Engineer: The target is a DNA-binding transcriptional regulator of the PadR family, from Actinomycetes. The site spans helices, strands and neighboring loops, and the binder is an antibody Fv.

Target sequence: MAPRNMTQAAFFVLTALADQPRHGYGILREVEELSEGAVQMRVGTLYGVLDRLTSDELIVLDREEVQQGRLRRYYRLTDEGTAALDAEAERLAAGASAAKKRIAEGRRSPGSAPGTTGTPATGHGLAGGLA

Starting heavy and light chains: VH: QVQLVQSGAEVKKPGASVKVSCKASGYTFTKHFMHWVRQAPGQGLEWIGYITPRNGDTYYNQKFKNRVTMTRDTSTSTAYMELSRLRSEDTAVYYCARENAPDSPDDYNAFIWGQGTTLTVSS VL: DIQMTQSPSSLSASVGDRVTITCKASQSLSSGDPDFLNWYQQKPGKAPKLLIYAADNLHSGVPSRFSGSGSGTDFTLTISPVQAEDFATYYCQQDKGDHLTFGAGTKLELK

A model of the two together, with the target as the first chain:
């Protein structure tokens, strides 16, 4: 079941795991790159997000490695996690298309100043979870 | 080498505001979170909040949420903390502290501290 | 908020002793590995200095007589043997999530 209100951080964490399993440091670095710096998380914050995504069954432990007496955990998407990510990506894409269409329509209208007729817009707004 | 140099001691009356600065050098300012922590005389350490220098986003301890403002100037690599409506119990040493970004899996969450700024609030 | 209970509030020791300081979190600080618990030393008039990060990792330059242990909610700092320069106040600190919490501190005094 897709999360009802996927946060921006959760979206980029799931995206970071979409192509391969990663451990926490790898996820953190990938999220920063994927978001072009918009999502920059403390390590403790990332692990809080990972705990929530695990509890929601969207990610799972992929494997463990012991290195220098330390246990490293790699996470991967579950089938449900992949489906949730795909659904959220579609909602964001649809919202982005709607926004661009409305901006383009505003530019084409003669006398497009705000405050002409008050006809309510009938289009759908942006999906939740948009940053 | 990494340095955090804070502004000098302040004496204020109740009801006033103070703005403390923290000038960073020796690293890429926008790659590291900046925290503010205070310590009243004879008391323990109390976390106030942090700022993300790249975009200016802030996270405050709820105790201070309505009185604290953290800002930064990336062109001078300087973080600021302003505390308003001062009370005598705000008398403390105020520290900025840079959180280390992990360069490897073995380097979590260590702070590098400024020298502290003493604030005295007295009538 | 995660509450941190640190004990004892103070203790007396002689040079050469083994001392232990404990810290208990109201919620688990673990995400498997790491545990989000740090230990700091503070001397009067000075900023805190990091000793141990992620529960049991000795920070660079810290003497091996300091060690950390524990996981989940229960953590211990051990100093063995205590040296003259170790008389100071020690704080645990959790950094899981966006909100940080310090223990109340433990003052280690010369007996």
């Amino acid at each position: 079941m897709a999360p009802r209100n996927m946060t921006q951080a959760a979206f980029f964490v799931l995206t970071a795991l979409a192509d391969q399993p990663r451990h926490g440091y790898g996820i953190l670095r990938e999220v920063e790159e994927l978001s072009e710096g918009a999502v920059q998380m403390r390590v403790g914050t990332l692990y809080g997000v990972l705990d929530r995504l695990t509890s929601d069954e969207l990610i799972v432990l992929d494997r463990e490695e012991v290195q220098q007496g330390r246990l490293r955990r790699y996470y991967r998407l579950t089938d449900e996690g992949t489906a949730a990510l795909d659904a959220e990506a579609e909602r964001l894409a649809a919202g982005a298309s709607a926004a661009k269409k409305r901006i383009a329509e505003g530019r084409r209208s003669p006398g497009s100043a705000p405050g002409t007729t008050g006809t309510p817009a009938t289009g759908h707004g942006l999906a939740g979870g948009l940053a | 080498q990494v340095q955090l140099v804070q502004s000098g001691a302040e004496v204020k009356k109740p009801g006033a505001s103070v703005k403390v600065s923290c000038k960073a050098s020796g690293y890429t300012f926008t790659k590291h979170f900046m925290h503010w922590v205070r310590q009243a005389p004879g008391q323990g350490l109390e976390w106030i909040g942090y700022i993300t220098p790249r975009n200016g986003d802030t996270y405050y301890n709820q105790k201070f949420k309505n009185r604290v403002t953290m800002t930064r100037d990336t062109s001078t690599s300087t973080a600021y903390m302003e505390l308003s409506r001062l009370r005598s119990e705000d008398t403390a040493v105020y520290y900025c502290a840079r959180e280390n970004a992990p360069d490897s899996p073995d380097d979590y969450n260590a702070f590098i501290w400024g020298q502290g700024t003493t604030l005295t609030v007295s009538s | 908020d995660i509450q941190m209970t640190q004990s004892p509030s103070s203790l007396s020791a002689s040079v050469g002793d083994r001392v232990t300081i404990t810290c208990k979190a109201s919620q688990s600080l673990s995400s498997g590995d790491p545990d989000f618990l740090n230990w700091y030393q503070q001397k009067p008039g000075k900023a805190p200095k990091l000793l141990i990060y992620a529960a049991d990792n000795l920070h660079s330059g810290v003497p091996s007589r300091f060690s950390g242990s524990g996981s989940g909610t229960d953590f211990t700092l051990t100093i063995s043997p205590v040296q003259a320069e170790d008389f100071a106040t020690y704080y645990c600190q959790q950094d899981k999530g966006d909100h940080l919490t310090f223990g109340a501190g433990t003052k280690l005094e010369l007996k």

Analyst: Every statement about binding here rests on a prediction, with structures and outcomes alike computed rather than measured. Numbering is sequential along each chain, and binder residues are marked heavy or light. Each variant is compared with the parent sequence, the best design so far.

Engineer: What does light S31K, in CDR-L1, do?

Analyst: Predicted affinity is about the same. Serine rests against target Y47 and hydrogen-bonds to target D51; lysine touches both and forms a salt bridge with the aspartate. Elsewhere, heavy R54 loses its salt bridge to target E32, which may offset the gain.

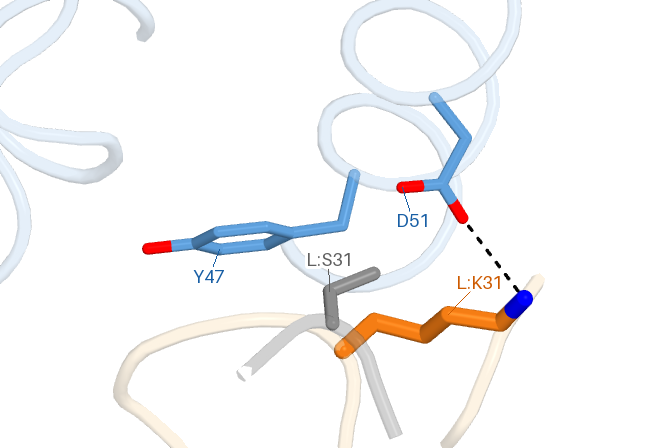
Light S31K beside target Y47 and D51, with the old side chain gray, the new one orange and target residues blue. Throughout, dashed lines are the polar contacts of just the one model drawn; the text follows the consensus of the predictions, so the two can differ.

Engineer: And heavy H35E + light D98Y?

Analyst: That variant is predicted to bind worse. In the parent sequence, heavy H35 in CDR-H1 grazes target R42, and light D98 in CDR-L3 hydrogen-bonds to target T45. The variant cannot be placed reliably, so its contacts are unknown and neither swap can be singled out.

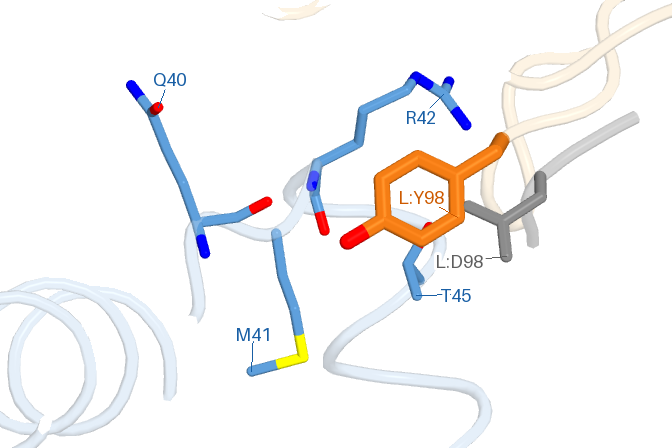
Light D98Y, overlaid on the parent pose, near target Q40, M41, R42 and T45.

Engineer: How about heavy S104R + light F36I?

Analyst: It scores level with the parent sequence. Either residue at heavy 104, in CDR-H3, only brushes target Y25. In CDR-L1, the phenylalanine covers target V43, G44 and Y47, while the smaller isoleucine keeps just V43. New contacts elsewhere, including a salt bridge from light D95 to target R42, may compensate.

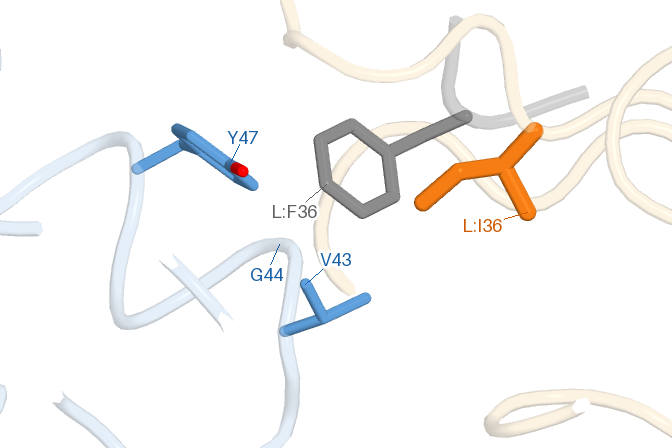
Light F36I with target V43, G44 and Y47.

Engineer: What happens with heavy T30Q?

Analyst: Predicted binding hardly changes. This CDR-H1 position hydrogen-bonds to target Q40 through its backbone, which glutamine does just as threonine does.

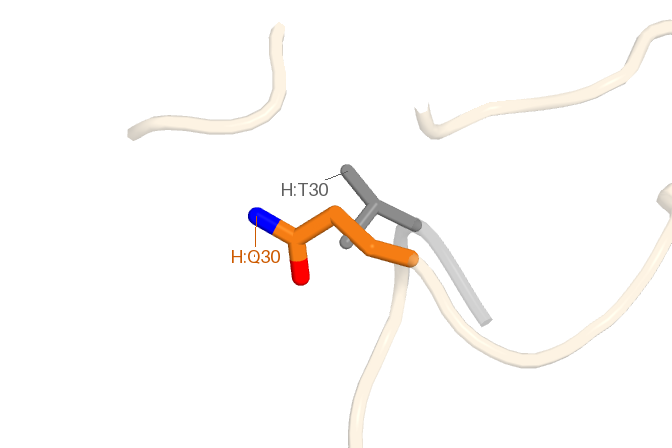
Heavy T30Q, with no target residue near enough to draw.

Engineer: And heavy H32S + heavy E99W?

Analyst: The pair is predicted to destabilize the complex. Heavy H32 in CDR-H1 only skims target Q40, but heavy E99 in CDR-H3 lies against target R42 and pairs with its charge. Tryptophan cannot supply that salt bridge, a plausible cause, though the swaps come together and yield no trustworthy structure.

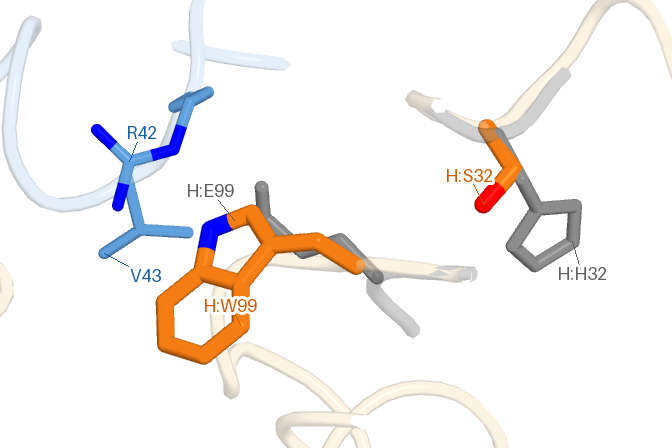
Heavy H32S + heavy E99W, overlaid on the parent pose, near target R42 and V43.

Engineer: What about heavy Y50Q + light D95E?

Analyst: This is a poorer predicted binder. Both original residues meet target R42: heavy Y50 in CDR-H2 leans on it, and light D95 in CDR-L3 offers a backbone hydrogen bond. Losing an aromatic ring beside the arginine may matter, but the variant's placement is too uncertain to tell.

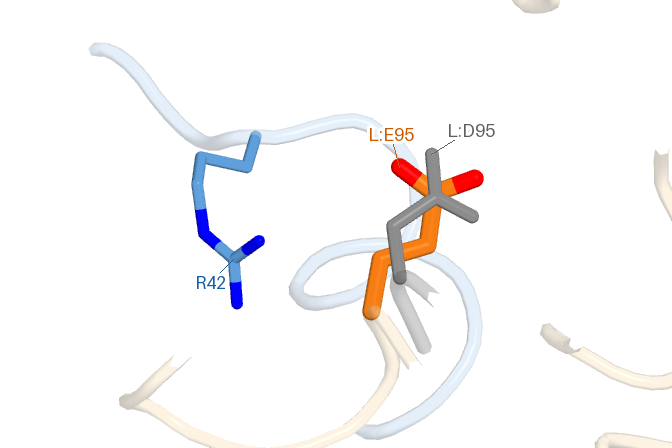
Light D95E beside target R42.

Engineer: How does heavy N109G + light S31D fare?

Analyst: Predicted affinity holds steady. Heavy 109, in CDR-H3, gives up only marginal contact with target V43 and G44. Light 31 trades target Y47 and D51 for a salt bridge and backbone hydrogen bond with target R73. It seems able to find a partner with either charge, without evident benefit.

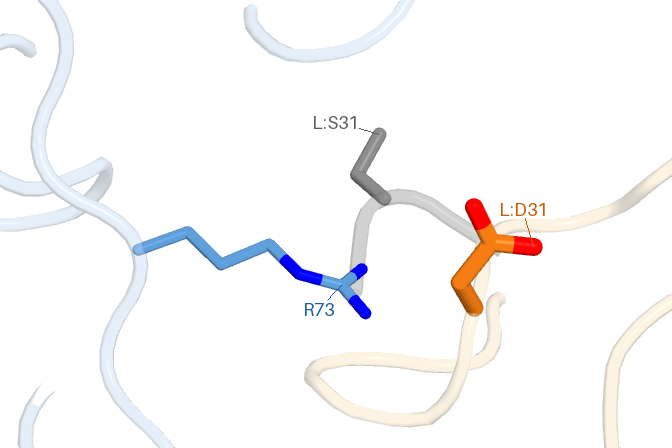
Light S31D near target R73, with the parent overlaid on the new pose.

Engineer: And heavy T30L?

Analyst: It scores about the same as the parent sequence. Leucine keeps the backbone hydrogen bond to target Q40, as glutamine does, suggesting that the side chain matters little here.

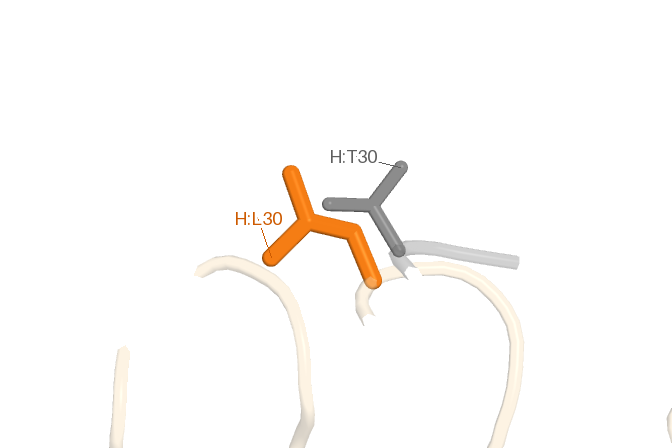
Heavy T30L, with no target residue within drawing range.

Engineer: What does heavy Y108T do?

Analyst: The complex is predicted to be about as stable. The CDR-H3 tyrosine sits against target V43, while the shorter threonine makes no lasting contact, so that packing appears dispensable.

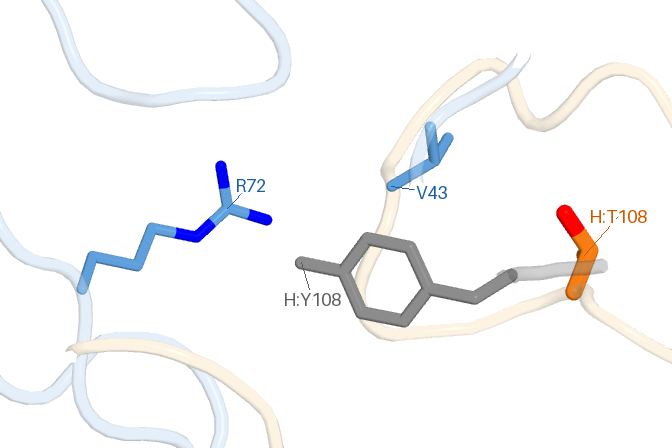
Heavy Y108T with target V43 and R72.

Engineer: And heavy F33E?

Analyst: Predicted affinity is lower. This CDR-H1 ring lies across target Q40, M41 and R42, and with glutamate no dependable arrangement emerges. An acid might seem suited to the nearby arginine, but this lone swap suggests that charge cannot replace the ring's broad surface.

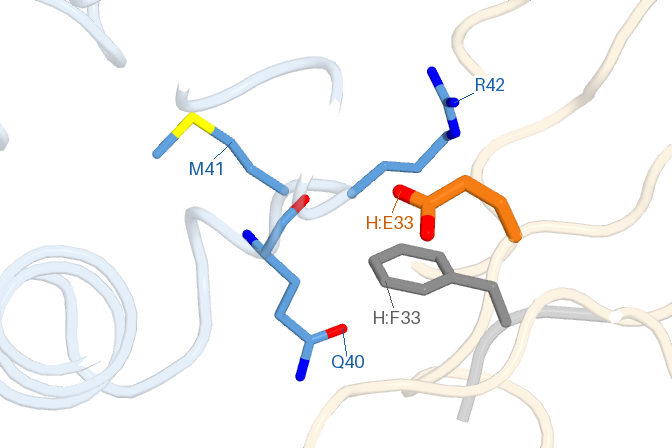
Heavy F33E beside target Q40, M41 and R42.

Engineer: What about heavy P105D + light G32L?

Analyst: That variant is predicted to bind better and becomes the parent sequence. Light G32, in CDR-L1, scarcely reaches target R73. Leucine nestles among target Y47, L50, T54 and Y75, and its backbone hydrogen-bonds to target D51. In CDR-H3, heavy 105 goes from resting on target R72 to making a backbone hydrogen bond with it and touching target Q68. Light D33 also gains a salt bridge to target R73. Covering a largely nonpolar patch with leucine is a plausible explanation, but neither swap is tested alone.

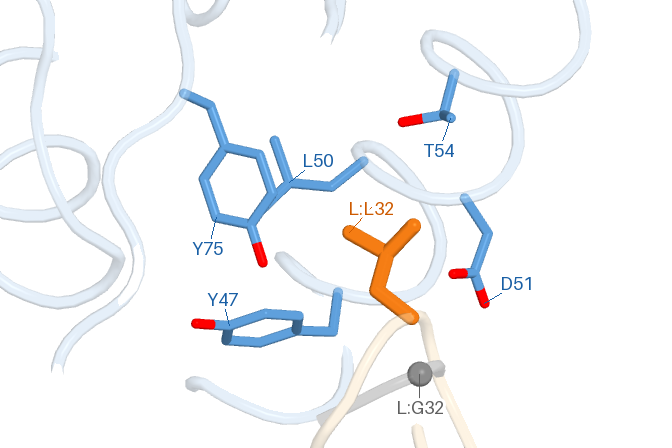
Light G32L among target Y47, L50, D51, T54 and Y75, with the earlier binder overlaid on the new pose.

Engineer: From there, what does heavy D105I + light D98V do?

Analyst: It scores far below the parent sequence. There, heavy D105 contacts target Q68 and R72, while light D98 touches and hydrogen-bonds to target T45. Branched hydrocarbon side chains probably suit these polar surroundings poorly, but no reliable structure shows what either does.

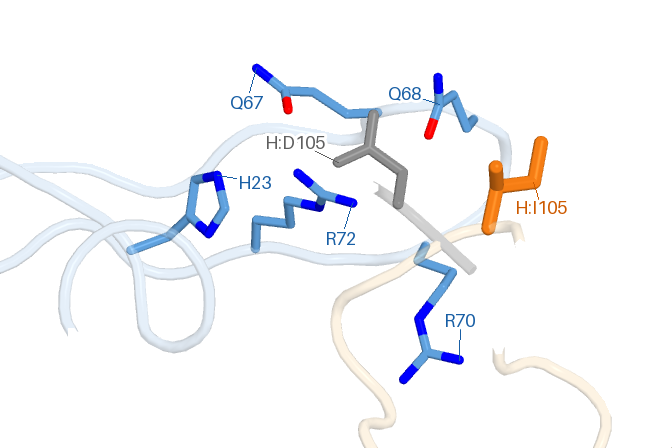
Heavy D105I with target H23, Q67, Q68, R70 and R72.

Engineer: And light P34M?

Analyst: Predicted affinity is higher, and the swap is carried forward. Both residues meet target Y47 from CDR-L1. Elsewhere, heavy T30 regains its backbone bond to target Q40 and heavy P102 reaches target R29, while light S31 loses its bond to target D51. Flexible methionine may fit the tyrosine better or relax the loop, though the contacts do not settle why.

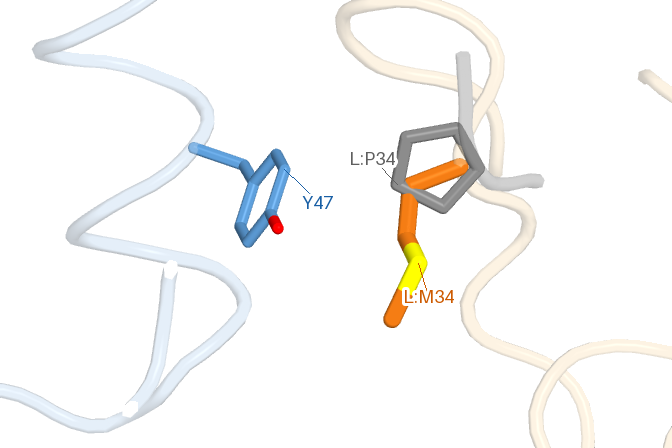
Light P34M beside target Y47.

Engineer: How does heavy P102L compare?

Analyst: It is a comparable predicted binder, so the parent sequence stays. Proline in CDR-H3 touches target Y25, L28 and R29, and leucine retains only L28. A backbone hydrogen bond gained between light D95 and target R42 may balance that.

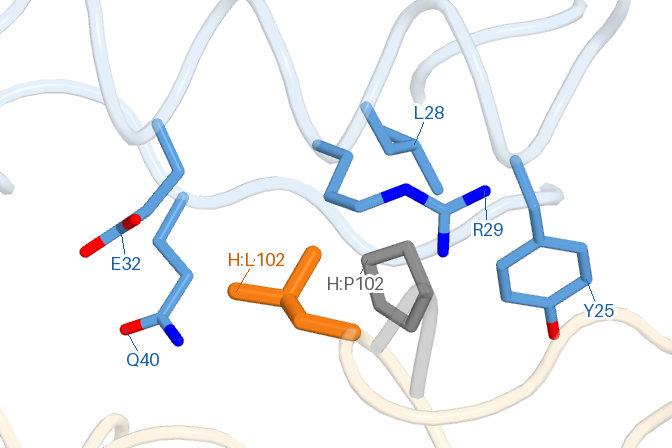
Heavy P102L with target Y25, L28, R29, E32 and Q40.

Engineer: And heavy S104P?

Analyst: Predicted affinity is essentially unchanged, and the swap is not kept. Serine has no consistent target contact in this parent sequence, and proline merely grazes target R70 and R72.

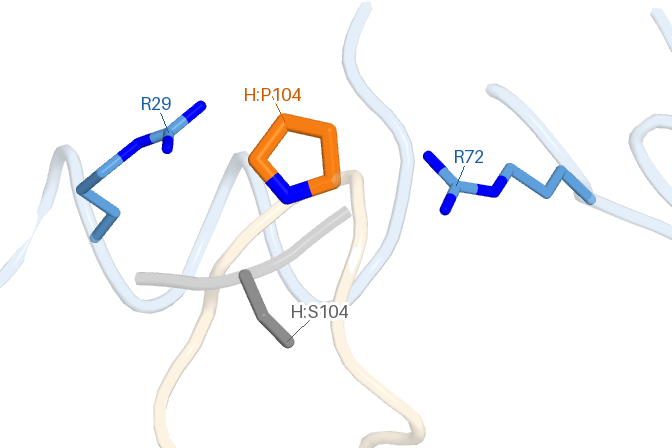
Heavy S104P near target R29 and R72, with the parent overlaid on the new pose.

Engineer: What about light S31I + light L100D?

Analyst: The pair is predicted to stabilize the complex, and both swaps are kept. Light S31 touches target Y47 and hydrogen-bonds to its backbone; isoleucine instead lies along the helix at target Y47, G48 and D51. In CDR-L3, light 100 exchanges simple packing against target R42 for a salt bridge. Broader coverage, charge pairing or both may outweigh the contacts that other binder residues lose with target Y25 and R70.

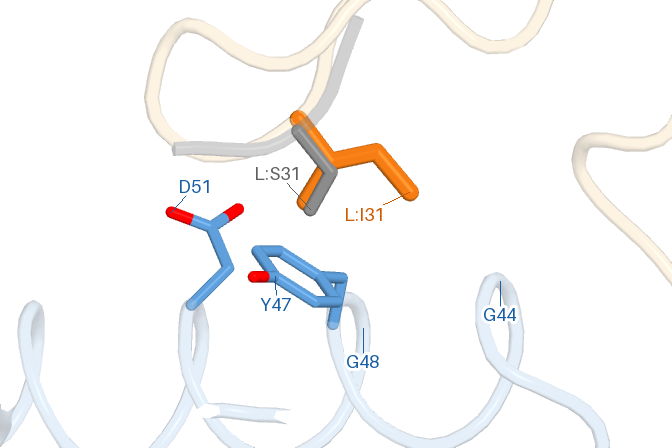
Light S31I with target G44, Y47, G48 and D51.

Engineer: Which design comes out best overall?

Analyst: The one carrying heavy P105D + light S31I + light G32L + light P34M + light L100D. It is predicted to bind far better than the start, and its interface is modelled with confidence.

Final heavy and light chains: VH: QVQLVQSGAEVKKPGASVKVSCKASGYTFTKHFMHWVRQAPGQGLEWIGYITPRNGDTYYNQKFKNRVTMTRDTSTSTAYMELSRLRSEDTAVYYCARENAPDSDDDYNAFIWGQGTTLTVSS VL: DIQMTQSPSSLSASVGDRVTITCKASQSLSILDMDFLNWYQQKPGKAPKLLIYAADNLHSGVPSRFSGSGSGTDFTLTISPVQAEDFATYYCQQDKGDHDTFGAGTKLELK

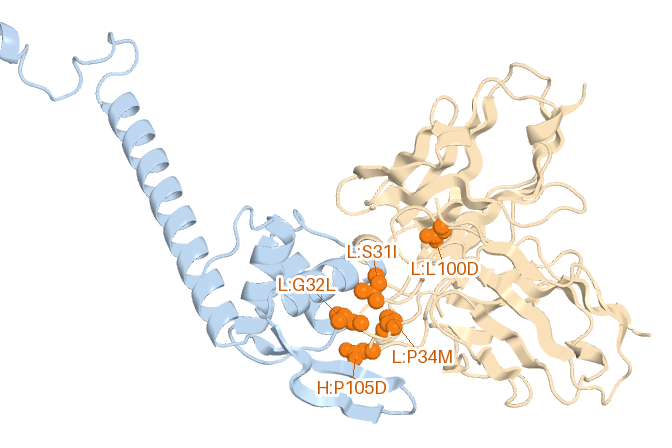
The whole final complex, with the target pale blue, the binder pale orange and side chains that differ from the start as orange spheres.

Engineer: So what does this target want from a binder?

Analyst: The predictions favor surrounding target R42 with aromatic rings, heavy F33 and Y50, and acids, heavy E99 and light D100. Of these, only heavy F33 is supported by a swap made alone.

Around target Y47, they favor nonpolar bulk from CDR-L1: light I31, L32 and M34, with only the methionine's benefit isolated. Light F36 joins that patch, though isoleucine is tolerated there in a paired swap.

Polar contacts complete the modelled interface. Heavy D105 ends up in a salt bridge with target R72, heavy D103 hydrogen-bonds to target H23 and the adjoining backbone, and heavy R54 pairs with target E32.

The swaps tried at heavy 30, 102, 104, 108 and 109 bring little predicted change. The predictions argue against an acid at heavy 33 and, less directly because the swaps are paired, against removing the ring at heavy 50 or putting hydrophobic side chains in place of the acids at heavy 99, heavy 105 and light 98.